The target was a TetR/AcrR family hemagglutinin/protease transcriptional regulator from Bacillales.

Target sequence: MSPRNVEKDLQKREIRIVHILSSAIEVMAVKGIGSVSMNDIASAAGVSIGNMYHYFKSKDEIFAELLRRGQTDYGEFVAIIAQKPDRAREKLYMICSTWLQMTNHWAYTILIHTARMSETSSEELRRQVTERFTNNLSPVAAIMEQGQREGEVKTGDPMELAFYFVSLIQGLTLQRAPGVEVPVGIEPADIVRLFLTAA

Starting nanobody, numbered sequentially along the chain: QVQLQESGGGLVQPGGSLRLSCTASESILNLISMGWYRQISGKERELVARILIAYDLPDYSDSVKGRFTITRDNTKNTVYLQMNSLKRGDTAVYYCNAKRHTREGEEDIWGQGTQVTVSS

All structures and effects reported here are unverified predictions from a structural model, not measurements.

## Variant 1: L52N

Relative to the incumbent, at this point the starting design, L52N was predicted to be highly detrimental to binding. In the binder's CDR2, L52 had rested against target E76, F77 and I80, whereas the variant could not be placed reliably. Asparagine is similar in size but polar, and probably suited this largely hydrophobic patch poorly.

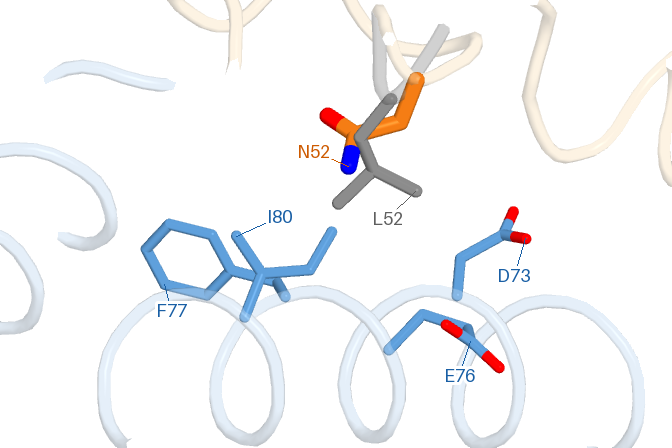
L52N overlaid on the earlier pose near target E76, F77 and I80, with the old side chain gray, the new one orange and target residues blue. The close-ups each come from a single predicted structure, whose polar contacts are dashed; only those that persist from model to model count as bonds in the text.

## Variant 2: S27I, L52A, L57F

The predicted consequence of S27I, L52A and L57F was greatly weakened binding. No dependable binding mode emerged. Binder S27, in CDR1, had lacked a stable partner, but L52 and L57 had together covered target F77, with L57 also reaching I81. Shrinking one leucine while enlarging the other may have spoiled that fit.

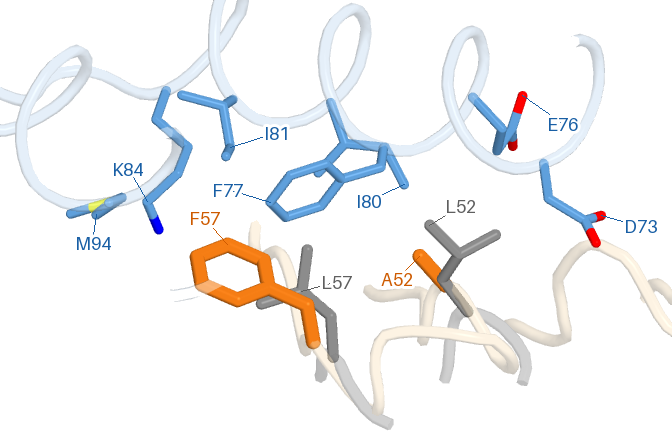
L52A and L57F beside target F77, I80 and I81.

## Variant 3: Y55F, P58T, D59N

Computed scoring placed the CDR2 mutations Y55F, P58T and D59N far below the incumbent. The variant's position on the target was uncertain. Binder Y55 had nestled among target D73, Y74, F77, T98, M102 and H105, hydrogen-bonding to H105, while P58 had grazed K84 and D59 had met I80. Phenylalanine lacks the tyrosine hydroxyl, a plausible cost, though the three mutations were not separated.

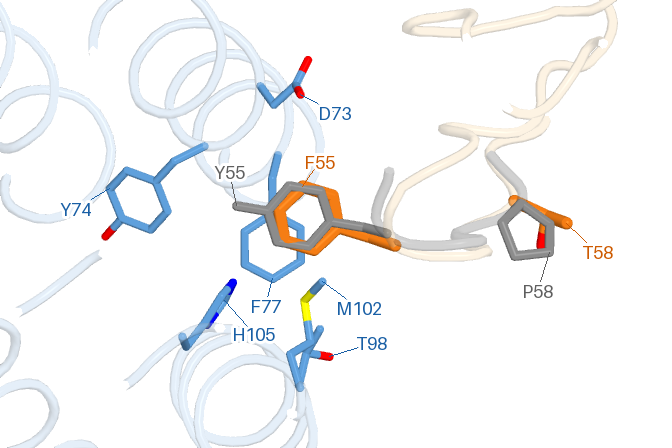
Y55F and P58T, with target Y74, F77 and H105.

## Variant 4: R103I

R103I was predicted to bind less well than the incumbent. In CDR3, binder R103 had formed a salt bridge with target E61, despite lying near the similarly charged R13. Isoleucine contacted target I17 instead. In this setting, the hydrophobic contact apparently did not repay the lost ion pair.

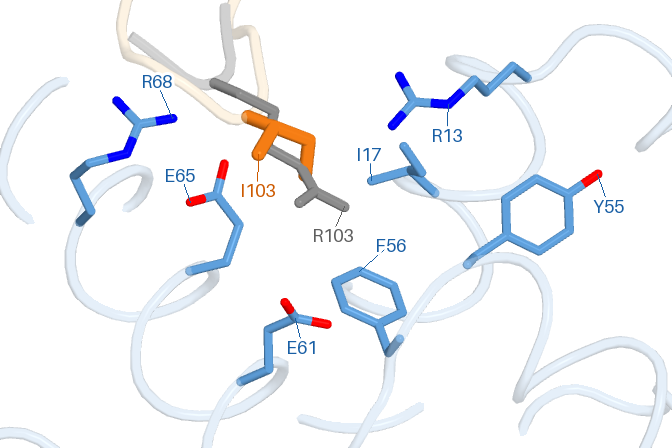
R103I among target R13, I17 and E61.

## Variant 5: I32K, A54K, L57R

Introducing I32K, A54K and L57R weakened predicted binding. In CDR1, binder K32 turned a simple contact with target E76 into a salt bridge, and in CDR2, K54 kept D73 and reached M102. However, R57 retained F77 without I81, L52 lost E76, and binder E106 lost target T72. Charge pairing may not have compensated for the poorer fit around the hydrophobic patch.

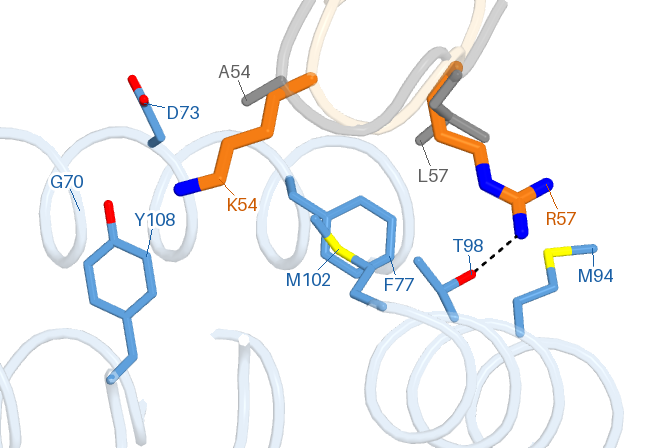
A54K and L57R near target D73, F77 and M102.

## Variant 6: S27Y, N30Q, L57S

S27Y, N30Q and L57S together ranked far below the incumbent in the predictions. In CDR1, Y27 gained target I15, and Q30 added E14 to the existing V18 contact; binder D59 also paired with K84. Against this, S57 relinquished F77 and I81, binder E26 left I15, and framework Q1 lost its backbone hydrogen bond to Q11. Uncovering hydrophobic surface with a small polar serine was a plausible contributor.

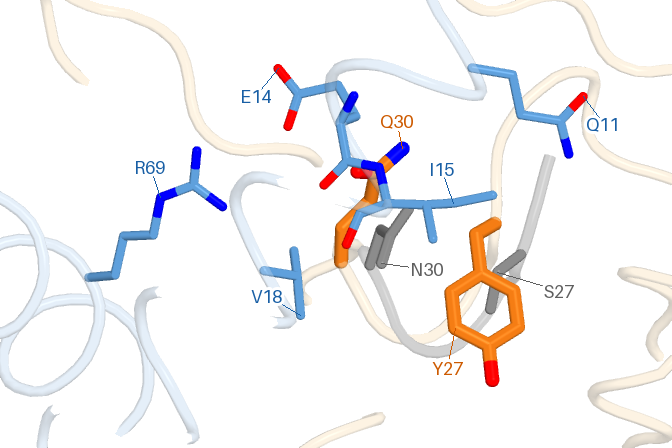
S27Y and N30Q facing target E14, I15 and V18.

## Variant 7: S27R, R50F, Y55E

Relative to the incumbent, S27R, R50F and Y55E were expected to impair binding severely. The model found no convincing arrangement of the complex. Binder S27 had been uninvolved, and R50, in CDR2, had touched target I80. Y55E would replace a well-enclosed ring with a negative charge near target D73, making it a likely, though unproven, culprit.

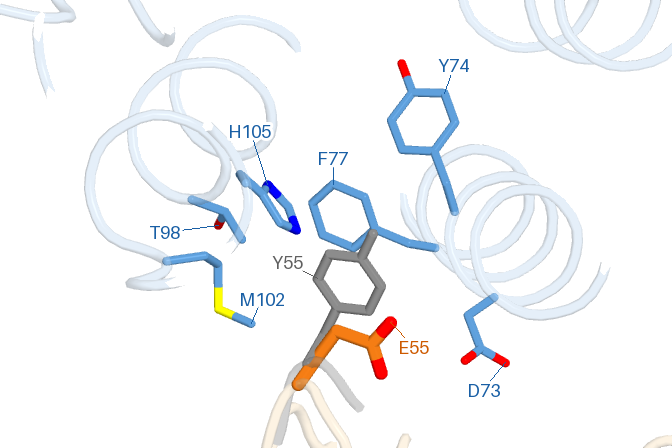
Y55E overlaid on the earlier pose, with target D73, F77 and H105.

## Variant 8: L52Y

The modelled consequence of L52Y was much weaker binding. Leucine's contacts with target E76, F77 and I80 gave way to an unresolved binding mode. Tyrosine offers ample nonpolar surface, so the result suggested that size and shape also mattered here.

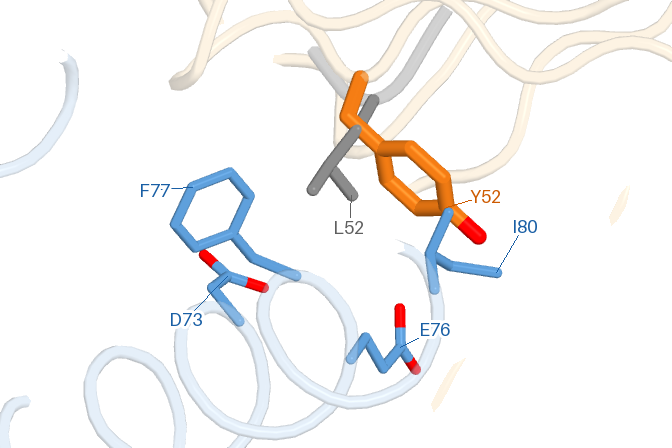
L52Y beside target E76, F77 and I80.

## Variant 9: E26D, R50Y, P58A

Computed scoring put E26D, R50Y and P58A below the incumbent. In CDR1, the shorter D26 traded target I15 for E14, bringing two negative charges together. Binder Y50 kept I80, and A58 lost the faint contact with K84. Binder N30 gained a hydrogen bond to E14 and D59 a salt bridge to K84, while Q1 released Q11. Repulsion at position 26 may have contributed to the decline.

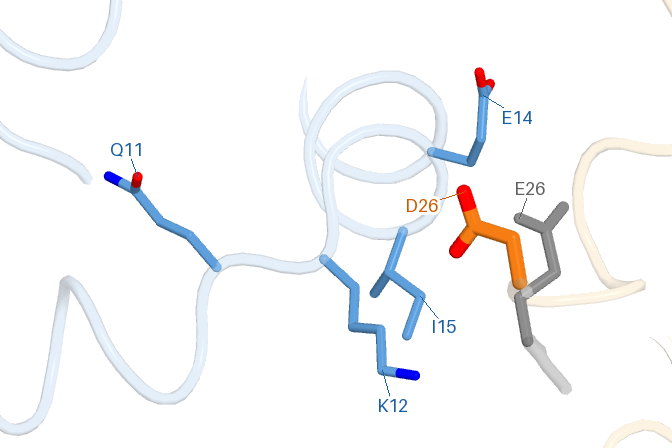
E26D near target E14 and I15.

## Variant 10: L52P, L57F, E106Y

L52P, L57F and E106Y were expected to be strongly detrimental to binding. No trustworthy complex was obtained. In CDR3, binder E106 had touched target T72 while lying unfavorably near E76, so removing its charge could have helped. However, both leucines covering target F77 were replaced, and proline may also have distorted the CDR2 backbone.

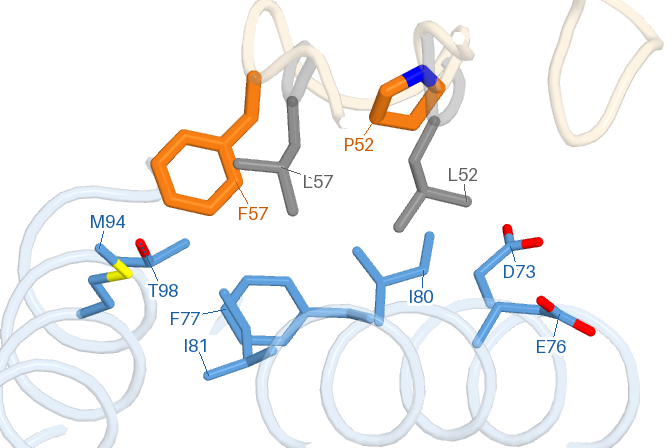
L52P and L57F overlaid on the earlier pose, with target F77, I80 and I81.

## Variant 11: Y55R

Y55R greatly weakened predicted binding. The variant could not be docked with confidence, whereas binder Y55 had fitted against target Y74, F77 and their neighbors and hydrogen-bonded to H105. This single mutation suggested that a flexible, charged side chain could not stand in for the tyrosine ring, even with acidic target D73 nearby.

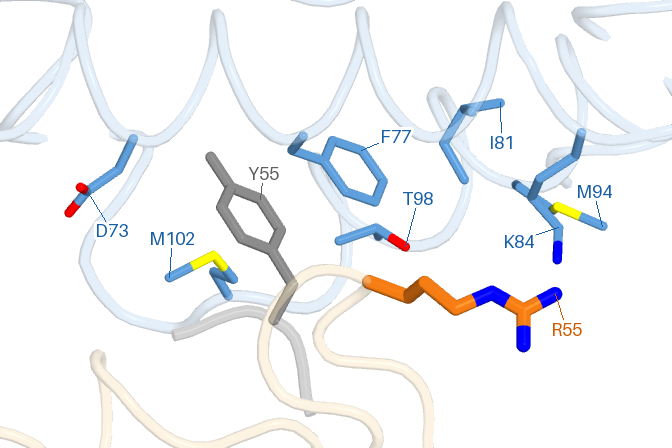
Y55R near target D73, F77 and M102.

## Variant 12: R50M, D59Y, R103Y

The predictions placed R50M, D59Y and R103Y below the incumbent. Binder Y59 kept target I80 and added K84, but M50 only brushed I80, and Y103 exchanged the E61 salt bridge for a marginal contact with E65. Binder Q1 and E26 also disengaged from Q11 and I15. The gain at position 59 apparently did not offset these losses.

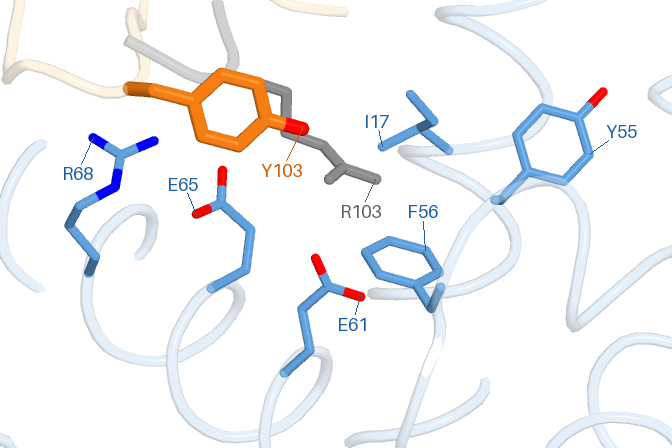
R103Y near target E61 and E65.

## Variant 13: S33T

Relative to the incumbent, S33T was predicted to be beneficial for binding, and it was carried forward. Neither serine nor threonine at this CDR1 position engaged the target steadily, and the binder's Q1 and E26 lost their contacts with target Q11 and I15. The contacts therefore did not explain the gain; the β-branched threonine may have stabilized the nanobody's own conformation.

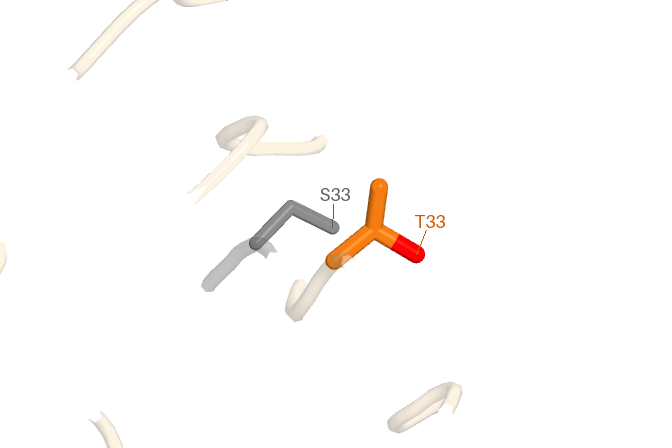
S33T, with no target residue close enough to be drawn.

## Variant 14: L52E

The expected consequence of L52E, made on the new incumbent, was sharply weakened binding. The variant had no well-defined placement. Where leucine had met target F77 and I80, glutamate would bring a charge against hydrophobic surface and beside acidic E76, and both effects were probably unfavorable.

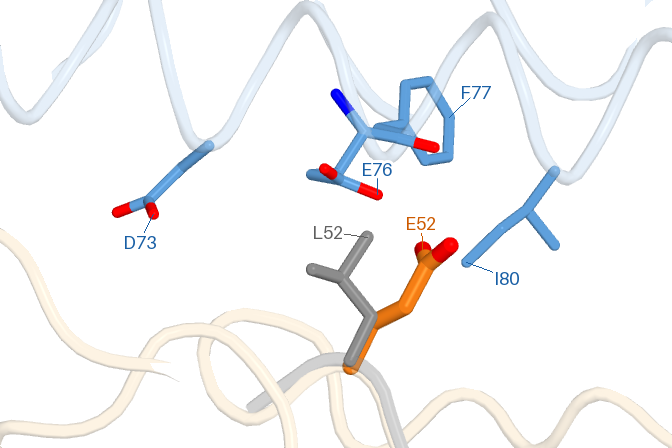
L52E overlaid on the earlier pose, with target E76, F77 and I80.

## Variant 15: I32F, K99R, R103L

Computed scoring placed I32F, K99R and R103L above the incumbent, and all three were retained alongside S33T. Binder I32 had only skimmed target T72, D73 and E76, whereas the larger F32 sat firmly against them. In CDR3, R99 lost the salt bridge that lysine had made with E76. L103 gave up arginine's salt bridge to E61 and hydrogen bond to the backbone of target Y55, but escaped repulsion from R13, kept F56 and gained I17 and E65.

Elsewhere, binder E26 regained target I15 and R100 met E14. Binder E106 left T72 and E76 to form a salt bridge with R68, whose hydrogen bond to the backbone of binder G105 was lost. Better packing plausibly outweighed the lost polar bonds, but no mutation could be credited individually, particularly as R103I alone had been unfavorable.

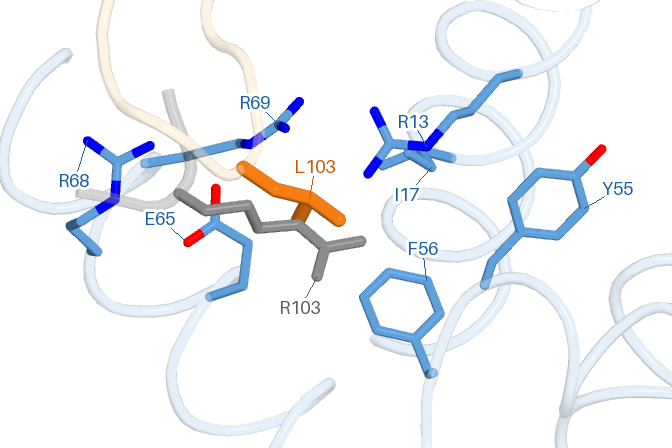
R103L among target I17, F56 and E65.

## Variant 16: H101Y

H101Y was predicted to bind far less well than the incumbent. In CDR3, binder H101 had lain against target R69 and T72 and hydrogen-bonded to D73. Tyrosine preserved these interactions, added contact with D73 and bonded to the backbone of R69, while binder E26 lost I15. These changes did not account for so large a decline, although the bulkier ring may have strained the loop.

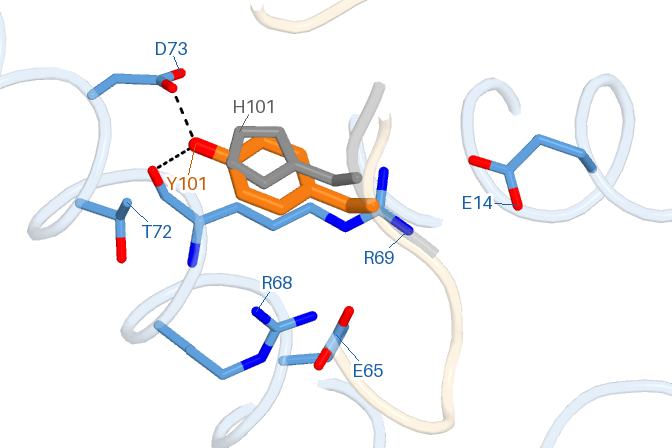
H101Y beside target R69, T72 and D73.

## Variant 17: D59W, T102E, E104L

D59W, T102E and E104L greatly weakened predicted binding. Binder W59 kept target I80 and added a hydrogen bond to Q83. In CDR3, L104 removed a repulsion with target E14 but found no lasting partner. E102 kept the backbone hydrogen bond to R68, yet put a negative charge near E14, which threonine had contacted. This new repulsion may have contributed, though it was not tested alone.

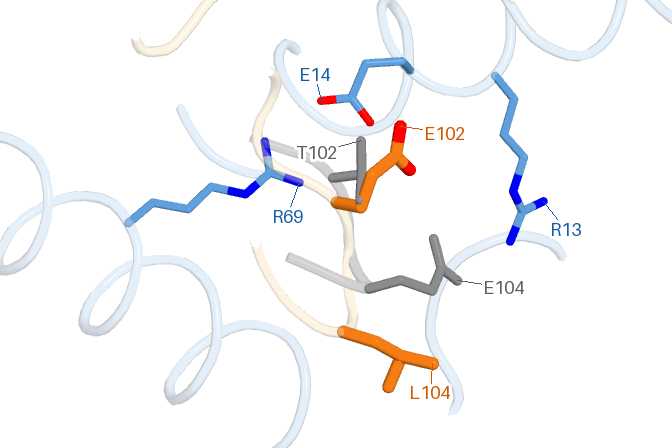
T102E and E104L near target R13, E14 and R69.

## Requirements of the target

The best design was variant 15, carrying I32F, S33T, K99R and R103L. Its interface was modelled with confidence, and it was predicted to bind far better than the starting nanobody.

Final sequence: QVQLQESGGGLVQPGGSLRLSCTASESILNLFTMGWYRQISGKERELVARILIAYDLPDYSDSVKGRFTITRDNTKNTVYLQMNSLKRGDTAVYYCNARRHTLEGEEDIWGQGTQVTVSS

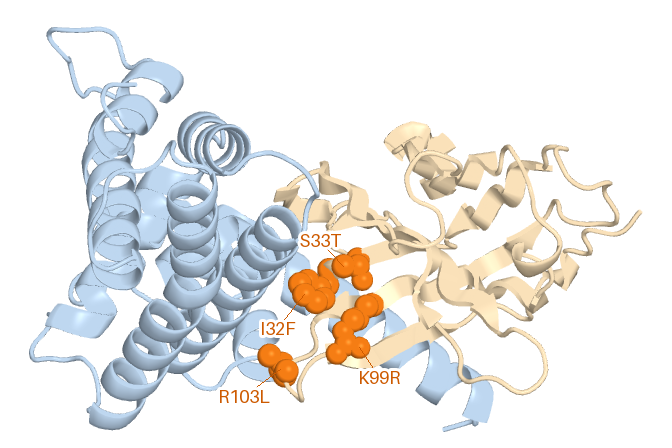
The final complex, with the target pale blue, the binder pale orange and side chains that differ from the start as orange spheres.

The predictions favored a closely fitted CDR2 over the target's F77, I80 and I81. Binder position 52 called for leucine, as polar, acidic and aromatic replacements each fared far worse on their own. Position 55 was best served by tyrosine, against target Y74, F77, T98 and H105. Leucine also appeared preferable at 57, although it was only changed in combination.

Around target R68 to E76, the predictions favored histidine over tyrosine at binder position 101, hydrogen-bonded to D73. In the final model, this region was also held by the backbone of binder T102 and by salt bridges from binder E106 to R68 and from binder R50 to E76. Threonine was preferred at 33 without any steady contact. F32, R99 and L103 were supported as a set, with the aromatic ring on target T72, D73 and E76 and the leucine on I17 and F56.

The predictions argued against charged or small polar side chains in the hydrophobic CDR2 patch and, more tentatively, against new acidic groups near target E14. Extra hydrogen bonds or salt bridges were not in themselves a sign of improvement, since several variants gained them and still ranked lower.